The target was a bacterial MmcQ/YjbR family DNA-binding protein.

Target sequence: MNLAQLRNYFTTKAGSFEDFPFDETTMVIKIQNKMFALIALEKDPLEISLKCDPYLAESFRTQYKAVSAGYHLNKRHWNSIVLDGSIPNKVVLEMIDHSYQLVFDKLTKKNKAEIEKLIEE

Starting nanobody, numbered sequentially along the chain: QVQLVESGGGLVQAGGSLRLSCAASGSVSSIMIGGWYRQAPGKQRELVAAIFLSGFILYADSVKGRFTLSRDNAKNTVYLQMNSLKPEDTAVYYCNVYYKGDYWGQGTQVTVSS

A model of the two together, with the target as the first chain:
């Protein structure tokens, strides 16, 4: 999976946008000022960091060599995934959807409503 | 609020089968993630299997090929079919559902005798 495919998939996540809050080589995908994906643009293969339920995060790490803990993020709640082709694209998309949903569900009622309006339009 | 009703645990001989059921009720329209965790005496709680809304299923390596997770979205129910049971499968099994937050069942004992 390449950067163009990732960016295209992120456009399907209502309210998502790109930002560079840390540096020029870490692309962060946000909703309502909350991050749900980080992409290390200088890495080849690309590396994406995603939020994950702690128990599921451990299971993903056990089953996929390319999955490791997201060190400098909220320690137990983030995975880093090397996009080297060893993980099926379907599974990567599931991980993205999971991260989006976890972050979305923690938004305020007002902020959720703003995003839901975008879906209706 | 979501309430979970677990059933299907018990005592079984090694090589036998059990089917666990977890029905979610209350203020819930559709489970985003449903699954089962287990905790044996003196051990940490571990994932057994989780099913996502898309139908993707993540199994623990120790149960692959023996356990099958499924869901009935109309009933907001998650099922765990446990075949070829081993004494090492003895644990309290907890249903977990994610629907705008995590919900946990009270646990059901599964005991596999040798």
């Amino acid at each position: 999976m390449n950067l163009a495919q990732l960016r295209n998939y992120f456009t399907t996540k209502a309210g998502s946008f790109e930002d560079f809050p840390f540096d020029e080589t870490t692309m962060v995908i946000k909703i309502q000022n909350k991050m749900f994906a980080l992409i290390a643009l200088e890495k080849d293969p690309l590396e994406i960091s995603l939020k994950c339920d702690p128990y599921l995060a451990e299971s993903f790490r056990t089953q996929y060599k390319a999955v490791s803990a997201g060190y400098h993020l909220n320690k137990r709640h983030w995975n880093s995934i090397v996009l080297d082709g060893s993980i099926p694209n379907k599974v990567v998309l599931e991980m993205i959807d999971h991260s989006y949903q976890l972050v979305f569900d923690k938004l305020t009622k007002k902020n959720k409503a703003e995003i839901e309006k975008l879906i209706e339009e | 609020q979501v309430q979970l009703v677990e059933s299907g645990g018990g005592l079984v001989q090694a090589g036998g089968s059990l089917r666990l059921s977890c029905a979610a009720s209350g203020s819930v329209s559709s489970i985003m993630i449903g699954g089962w965790y287990r905790q044996a005496p003196g051990k940490q709680r571990e994932l057994v299997a989780a099913i996502f809304l898309s139908g993707f299923i993540l199994y623990a390596d120790s149960v692959k090929g023996r356990f099958t997770l499924s869901r009935d979205n109309a009933k907001n129910t998650v099922y765990l079919q446990m075949n070829s049971l081993k004494p090492e499968d003895t644990a309290v099994y907890y249903c977990n559902v994610y629907y705008k937050g995590d919900y946990w069942g009270q646990g059901t004992q599964v005991t596999v005798s040798s």

All structures and binding outcomes here were computed, and none was tested by experiment.

## Variant 1

S54Y, F56S and L58A, all in CDR2, were computed against the starting design and came out strongly negative for binding. Binder S54 had hydrogen-bonded to target E94, while F56 and L58 had covered the helical surface around target F60. The variant found no reliable binding position, plausibly because it removed much of that hydrophobic cover.

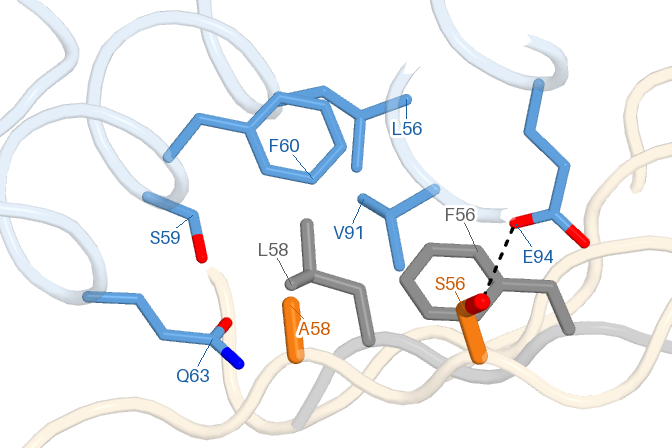
F56S and L58A near target F60, Q63 and V91, with old side chains gray, new ones orange and target residues blue. Dashes in these pictures mark polar contacts in a single prediction; the description keeps to bonds found in a majority of the models.

## Variant 2

With F52D and Y59W in CDR2 and Y98H in CDR3, binding was likely to be far poorer. No dependable complex emerged. Binder F52 had rested on target F60, Y59 had bonded to target Q63 through its backbone, and Y98 had hydrogen-bonded to target D105. Placing a charge against the F60 ring was one possible cause.

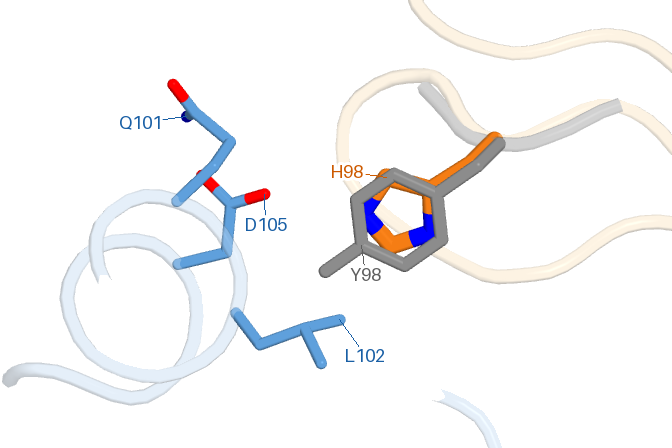
Y98H laid onto the earlier complex, beside target Q101, L102 and D105.

## Variant 3

Applied to this binder, I33V in CDR1 and A50R in CDR2 were predicted to be about neutral. The shorter valine lost contact with target H98, while the arginine leaned on target L56, which alanine had only grazed. Binder L47 moved from L56 to target S59, so contacts were mostly traded. The starting design was kept.

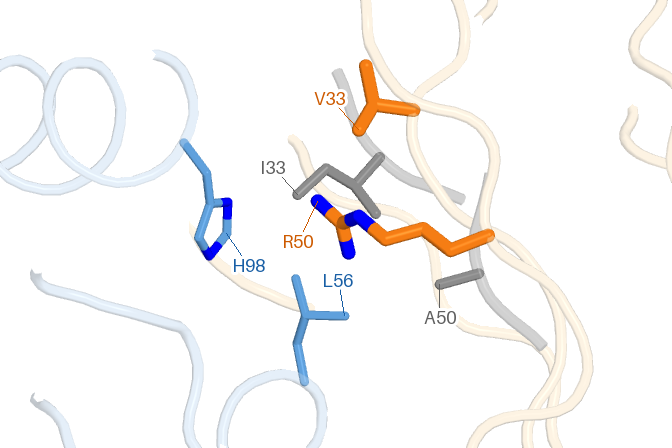
A50R and I33V with target L56 and H98.

## Variant 4

Y98W and D102F in CDR3 produced roughly equivalent predicted binding and were not adopted. Tryptophan gave up the hydrogen bond to target D105 and lay against target D97, H98 and Q101. Phenylalanine removed a negative charge near target D53 and met target H98 and L102. These gains may have merely offset the lost bond.

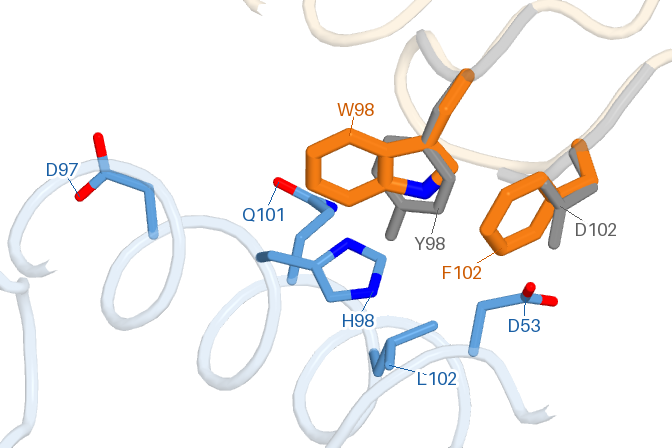
Y98W and D102F, with the old binder laid onto the new complex, near target D53, D97, H98, Q101 and L102.

## Variant 5

F52V, Y98H and D102Y left the starting design the better predicted binder by far. The variant could not be placed with confidence. Like variant 2, it carried Y98H and removed the binder's F52 ring from target F60, so either change could have been responsible.

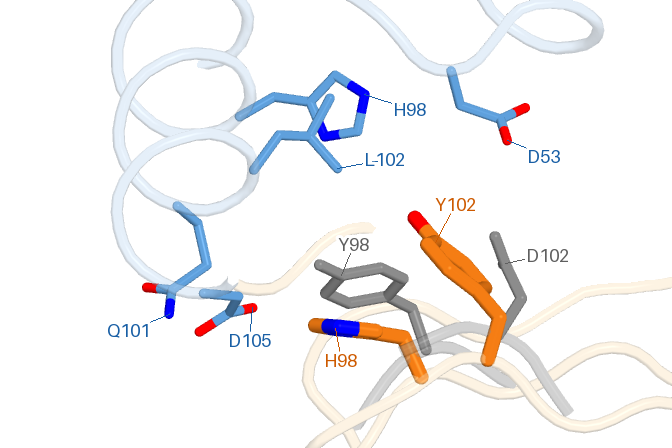
Y98H and D102Y laid onto the earlier complex, near target D53, H98, L102 and D105.

## Variant 6

M32L in CDR1 and Y59S in CDR2 were computed to be positive for binding, and this became the working design. Leucine kept methionine's contact with target Q101. Serine kept the bond to target Q63, which used the binder's backbone and needed no ring. Binder I33 also reached target L56, and the G101 backbone bonded to target D105, suggesting a closer overall fit.

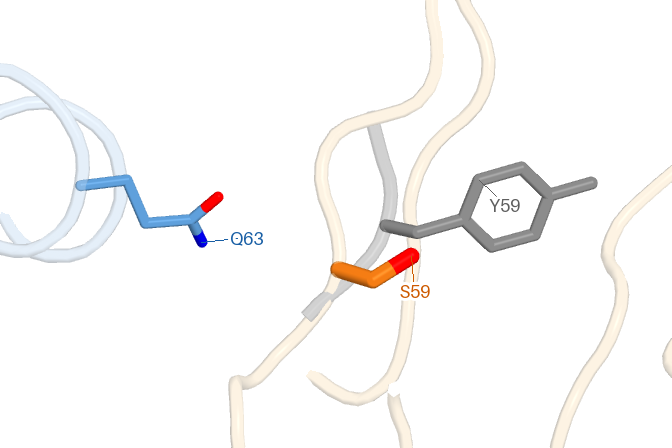
Y59S beside target Q63.

## Variant 7

With S54N, L58G and Y98K, binding was expected to be much poorer than the working design's. No convincing complex formed. Binder S54 had been hydrogen-bonded to target E94, Y98 to target D105, and L58 had covered target L56, S59 and F60. Glycine left no side chain for that patch, though its share of the loss was not isolated.

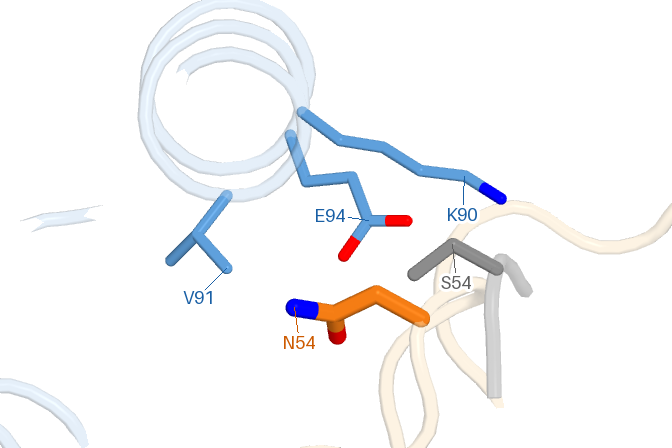
S54N near target K90, V91 and E94.

## Variant 8

L53P in CDR2 and K100R in CDR3 were predicted to be beneficial, and both were carried forward. Proline sat against target E94, which leucine had only brushed. Arginine, like lysine, stayed at the fringe of target Q101 and D105. Binder L32 settled onto target D97 and H98, Y98 switched its hydrogen bond to target D53, and D102 no longer crowded that aspartate. The gain may have come from these indirect adjustments.

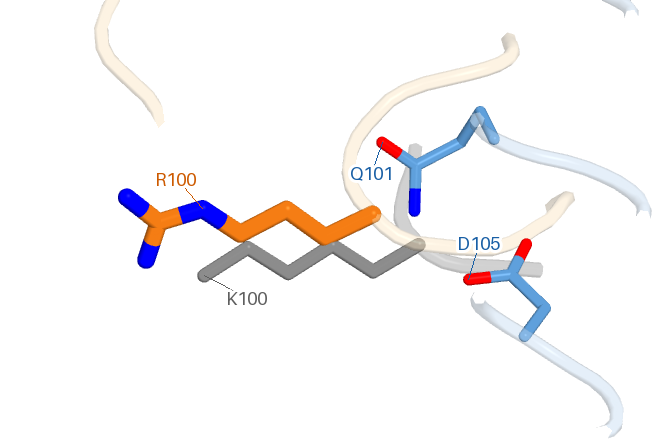
K100R near target Q101 and D105.

## Variant 9

L32F, S54D and G101N produced much looser predicted binding than the working design. Aspartate replaced the serine's hydrogen bonds to target E94 with a like charge, probably a repulsive pairing. The binder shifted, its F32 lost hold of target D97 and H98, and N101 lacked glycine's backbone bond to target D105.

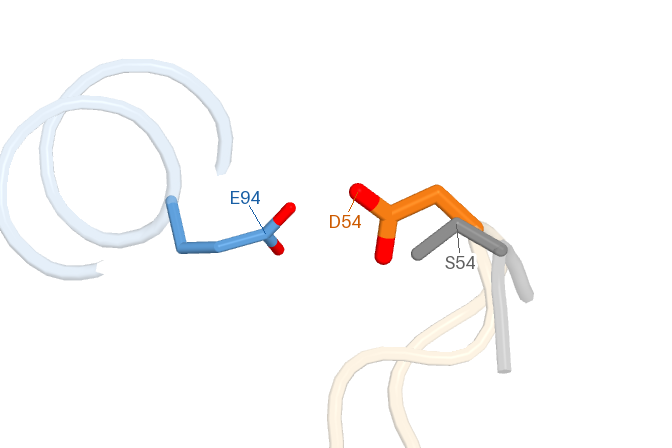
S54D beside target E94, with the old binder laid onto the new complex.

## Variant 10

With L32F and Y98N, the working design was about matched as a predicted binder and stayed in place. This time binder F32 lay on target E94, D97 and H98, so the ring alone seemed an unlikely explanation for variant 9. Asparagine lost tyrosine's contacts with target D53 and H98, at little apparent net cost.

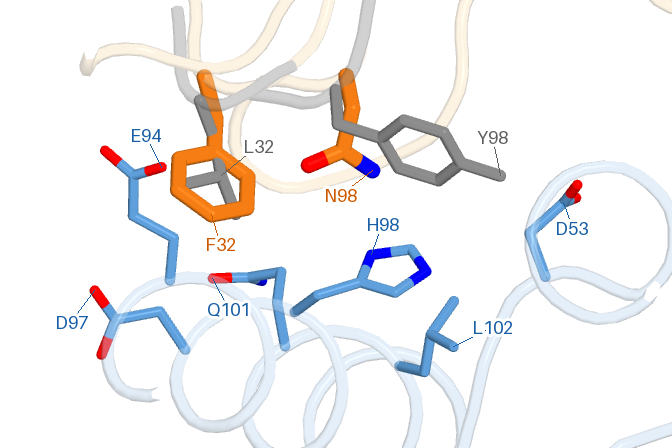
L32F and Y98N among target D53, E94, D97, H98 and Q101.

## Variant 11

I33A and R100K, computed against the working design, were strongly negative for binding. Alanine lost isoleucine's contacts with target L56 and H98, and binder D102 again approached target D53. The lysine touched target D105 and had been present in earlier working designs, which made the truncation at binder position 33 the likelier cause.

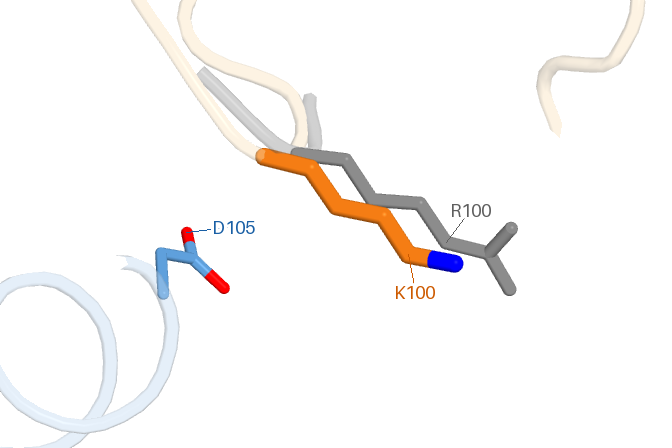
R100K beside target D105, with the old binder laid onto the new complex.

## Variant 12

With L32F and Y98I, binding was likely to be comparable, and the working design was retained. Binder F32 again spread over target E94, D97 and H98. Isoleucine could not hydrogen-bond to target D53 and only skimmed target L56 and H98. As in variant 10, tyrosine appeared dispensable, at least alongside F32.

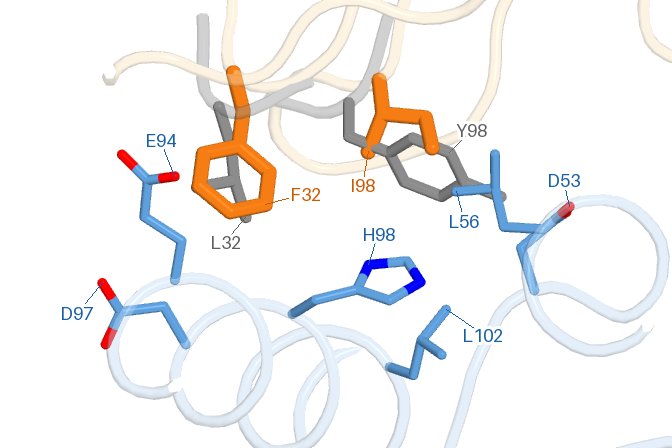
L32F and Y98I among target D53, L56, E94, D97 and H98.

## Variant 13

F52S and P53Y in CDR2 were predicted to be severely detrimental. The model gave no trustworthy complex. Binder F52 had spanned target F60 and E94, with P53 also against E94. Serine could not cover the same surface, and exchanging proline for tyrosine may also have disturbed the loop.

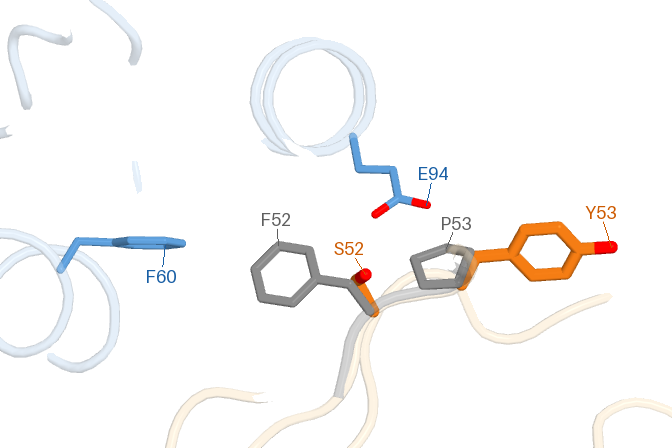
F52S and P53Y laid onto the earlier complex, near target F60 and E94.

## Variant 14

G34M in CDR1, P53L and Y98K produced tighter predicted binding and gave the new working design. Lysine replaced tyrosine's hydrogen bond to target D53 with a salt bridge and lay along target L56 and H98. That charge pairing was a plausible source of the gain, although Y98K had not rescued variant 7. Binder position 34 made no lasting target contact before or after, and the restored L53 only grazed target E94.

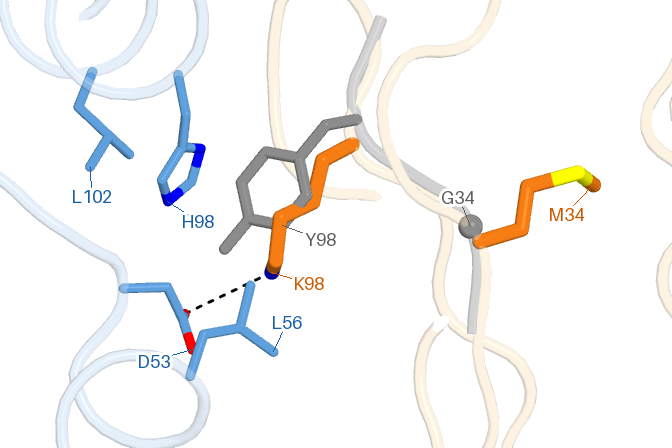
Y98K and G34M with target D53, L56, H98 and L102.

## Variant 15

L58F, K98L and R100L left the working design much the better predicted binder. Binder L98 still touched target D53 but could not form the salt bridge. The larger F58 kept target F60 but left L56 and S59 for Q63 and Y64, while L100 remained peripheral. Binder F56 also lost target F60, suggesting a disturbed hydrophobic patch.

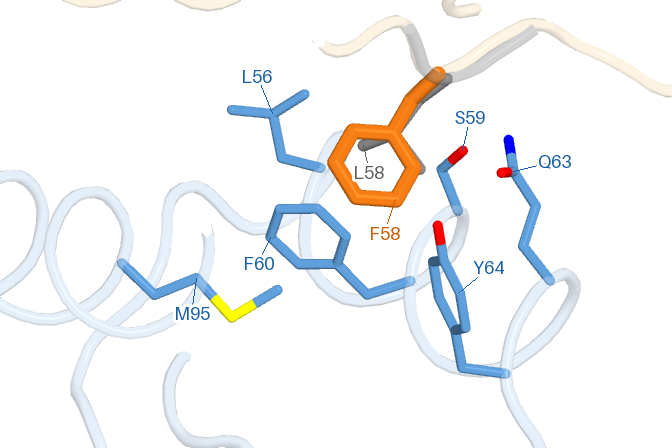
L58F among target L56, S59, F60, Q63 and Y64.

## Variant 16

With L32I, F52L and L58I, binding was expected to be far poorer. Binder I32 kept target D97 but lost E94 and H98, L52 no longer reached target F60, and I58 slid from target L56 toward Q63 and Y64. All the replacements were hydrophobic, so shape and reach probably mattered.

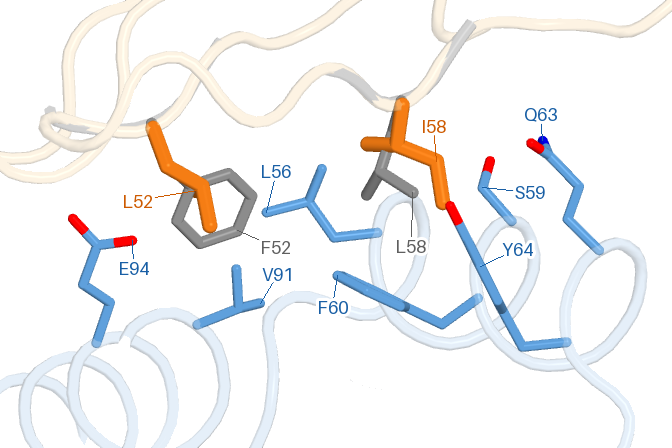
L58I and F52L near target L56, F60, Q63, Y64 and E94.

## Variant 17

S54T and G101Y were predicted to be strongly detrimental. Threonine preserved the hydrogen bonds to target E94 but lost contact with target K90. Tyrosine reached target K112 and gave up glycine's backbone bond to target D105. The loop may have needed glycine's flexibility, but the mutations were not tested separately.

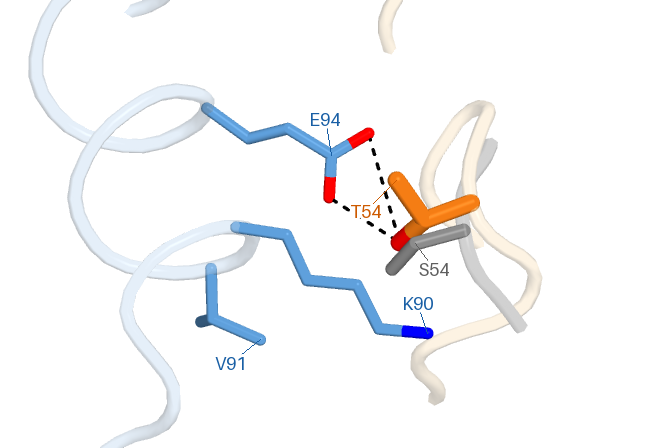
S54T near target K90, V91 and E94.

## Final design

Variant 14 was the best overall, with a confidently modelled interface and far better predicted binding than the start. It carried M32L, G34M, Y59S, Y98K and K100R.

Final sequence: QVQLVESGGGLVQAGGSLRLSCAASGSVSSILIMGWYRQAPGKQRELVAAIFLSGFILSADSVKGRFTLSRDNAKNTVYLQMNSLKPEDTAVYYCNVKYRGDYWGQGTQVTVSS

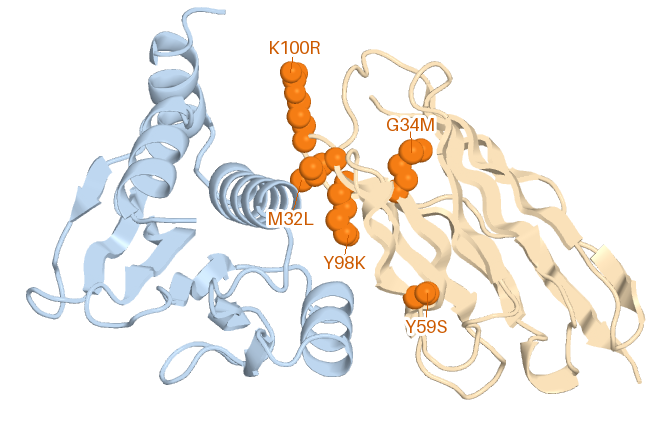
The final complex, with the target pale blue, the binder pale orange and side chains that differ from the start as orange spheres.

## What the predictions favored

The predictions favored hydrophobic cover over the target's helices: binder F52 and F56 on target F60, L58 across target L56, S59 and F60, and framework Y37 and L47 on target Y55 and L56. Binder I33 bridged target L56 and H98, and leucine or phenylalanine at binder position 32 suited target E94, D97 and H98.

Around that patch, they favored a small hydroxyl side chain at binder 54 for target E94, lysine at 98 for target D53, and backbone bonds from binder S59 to target Q63 and G101 to target D105. Binder D102 remained near the like-charged target D53.

Changes to avoid were replacing binder F52 or L58, cutting I33 to alanine, putting a negative charge beside target E94, and enlarging binder G101. Each appeared only in variants with much weaker predicted binding, though always alongside other mutations.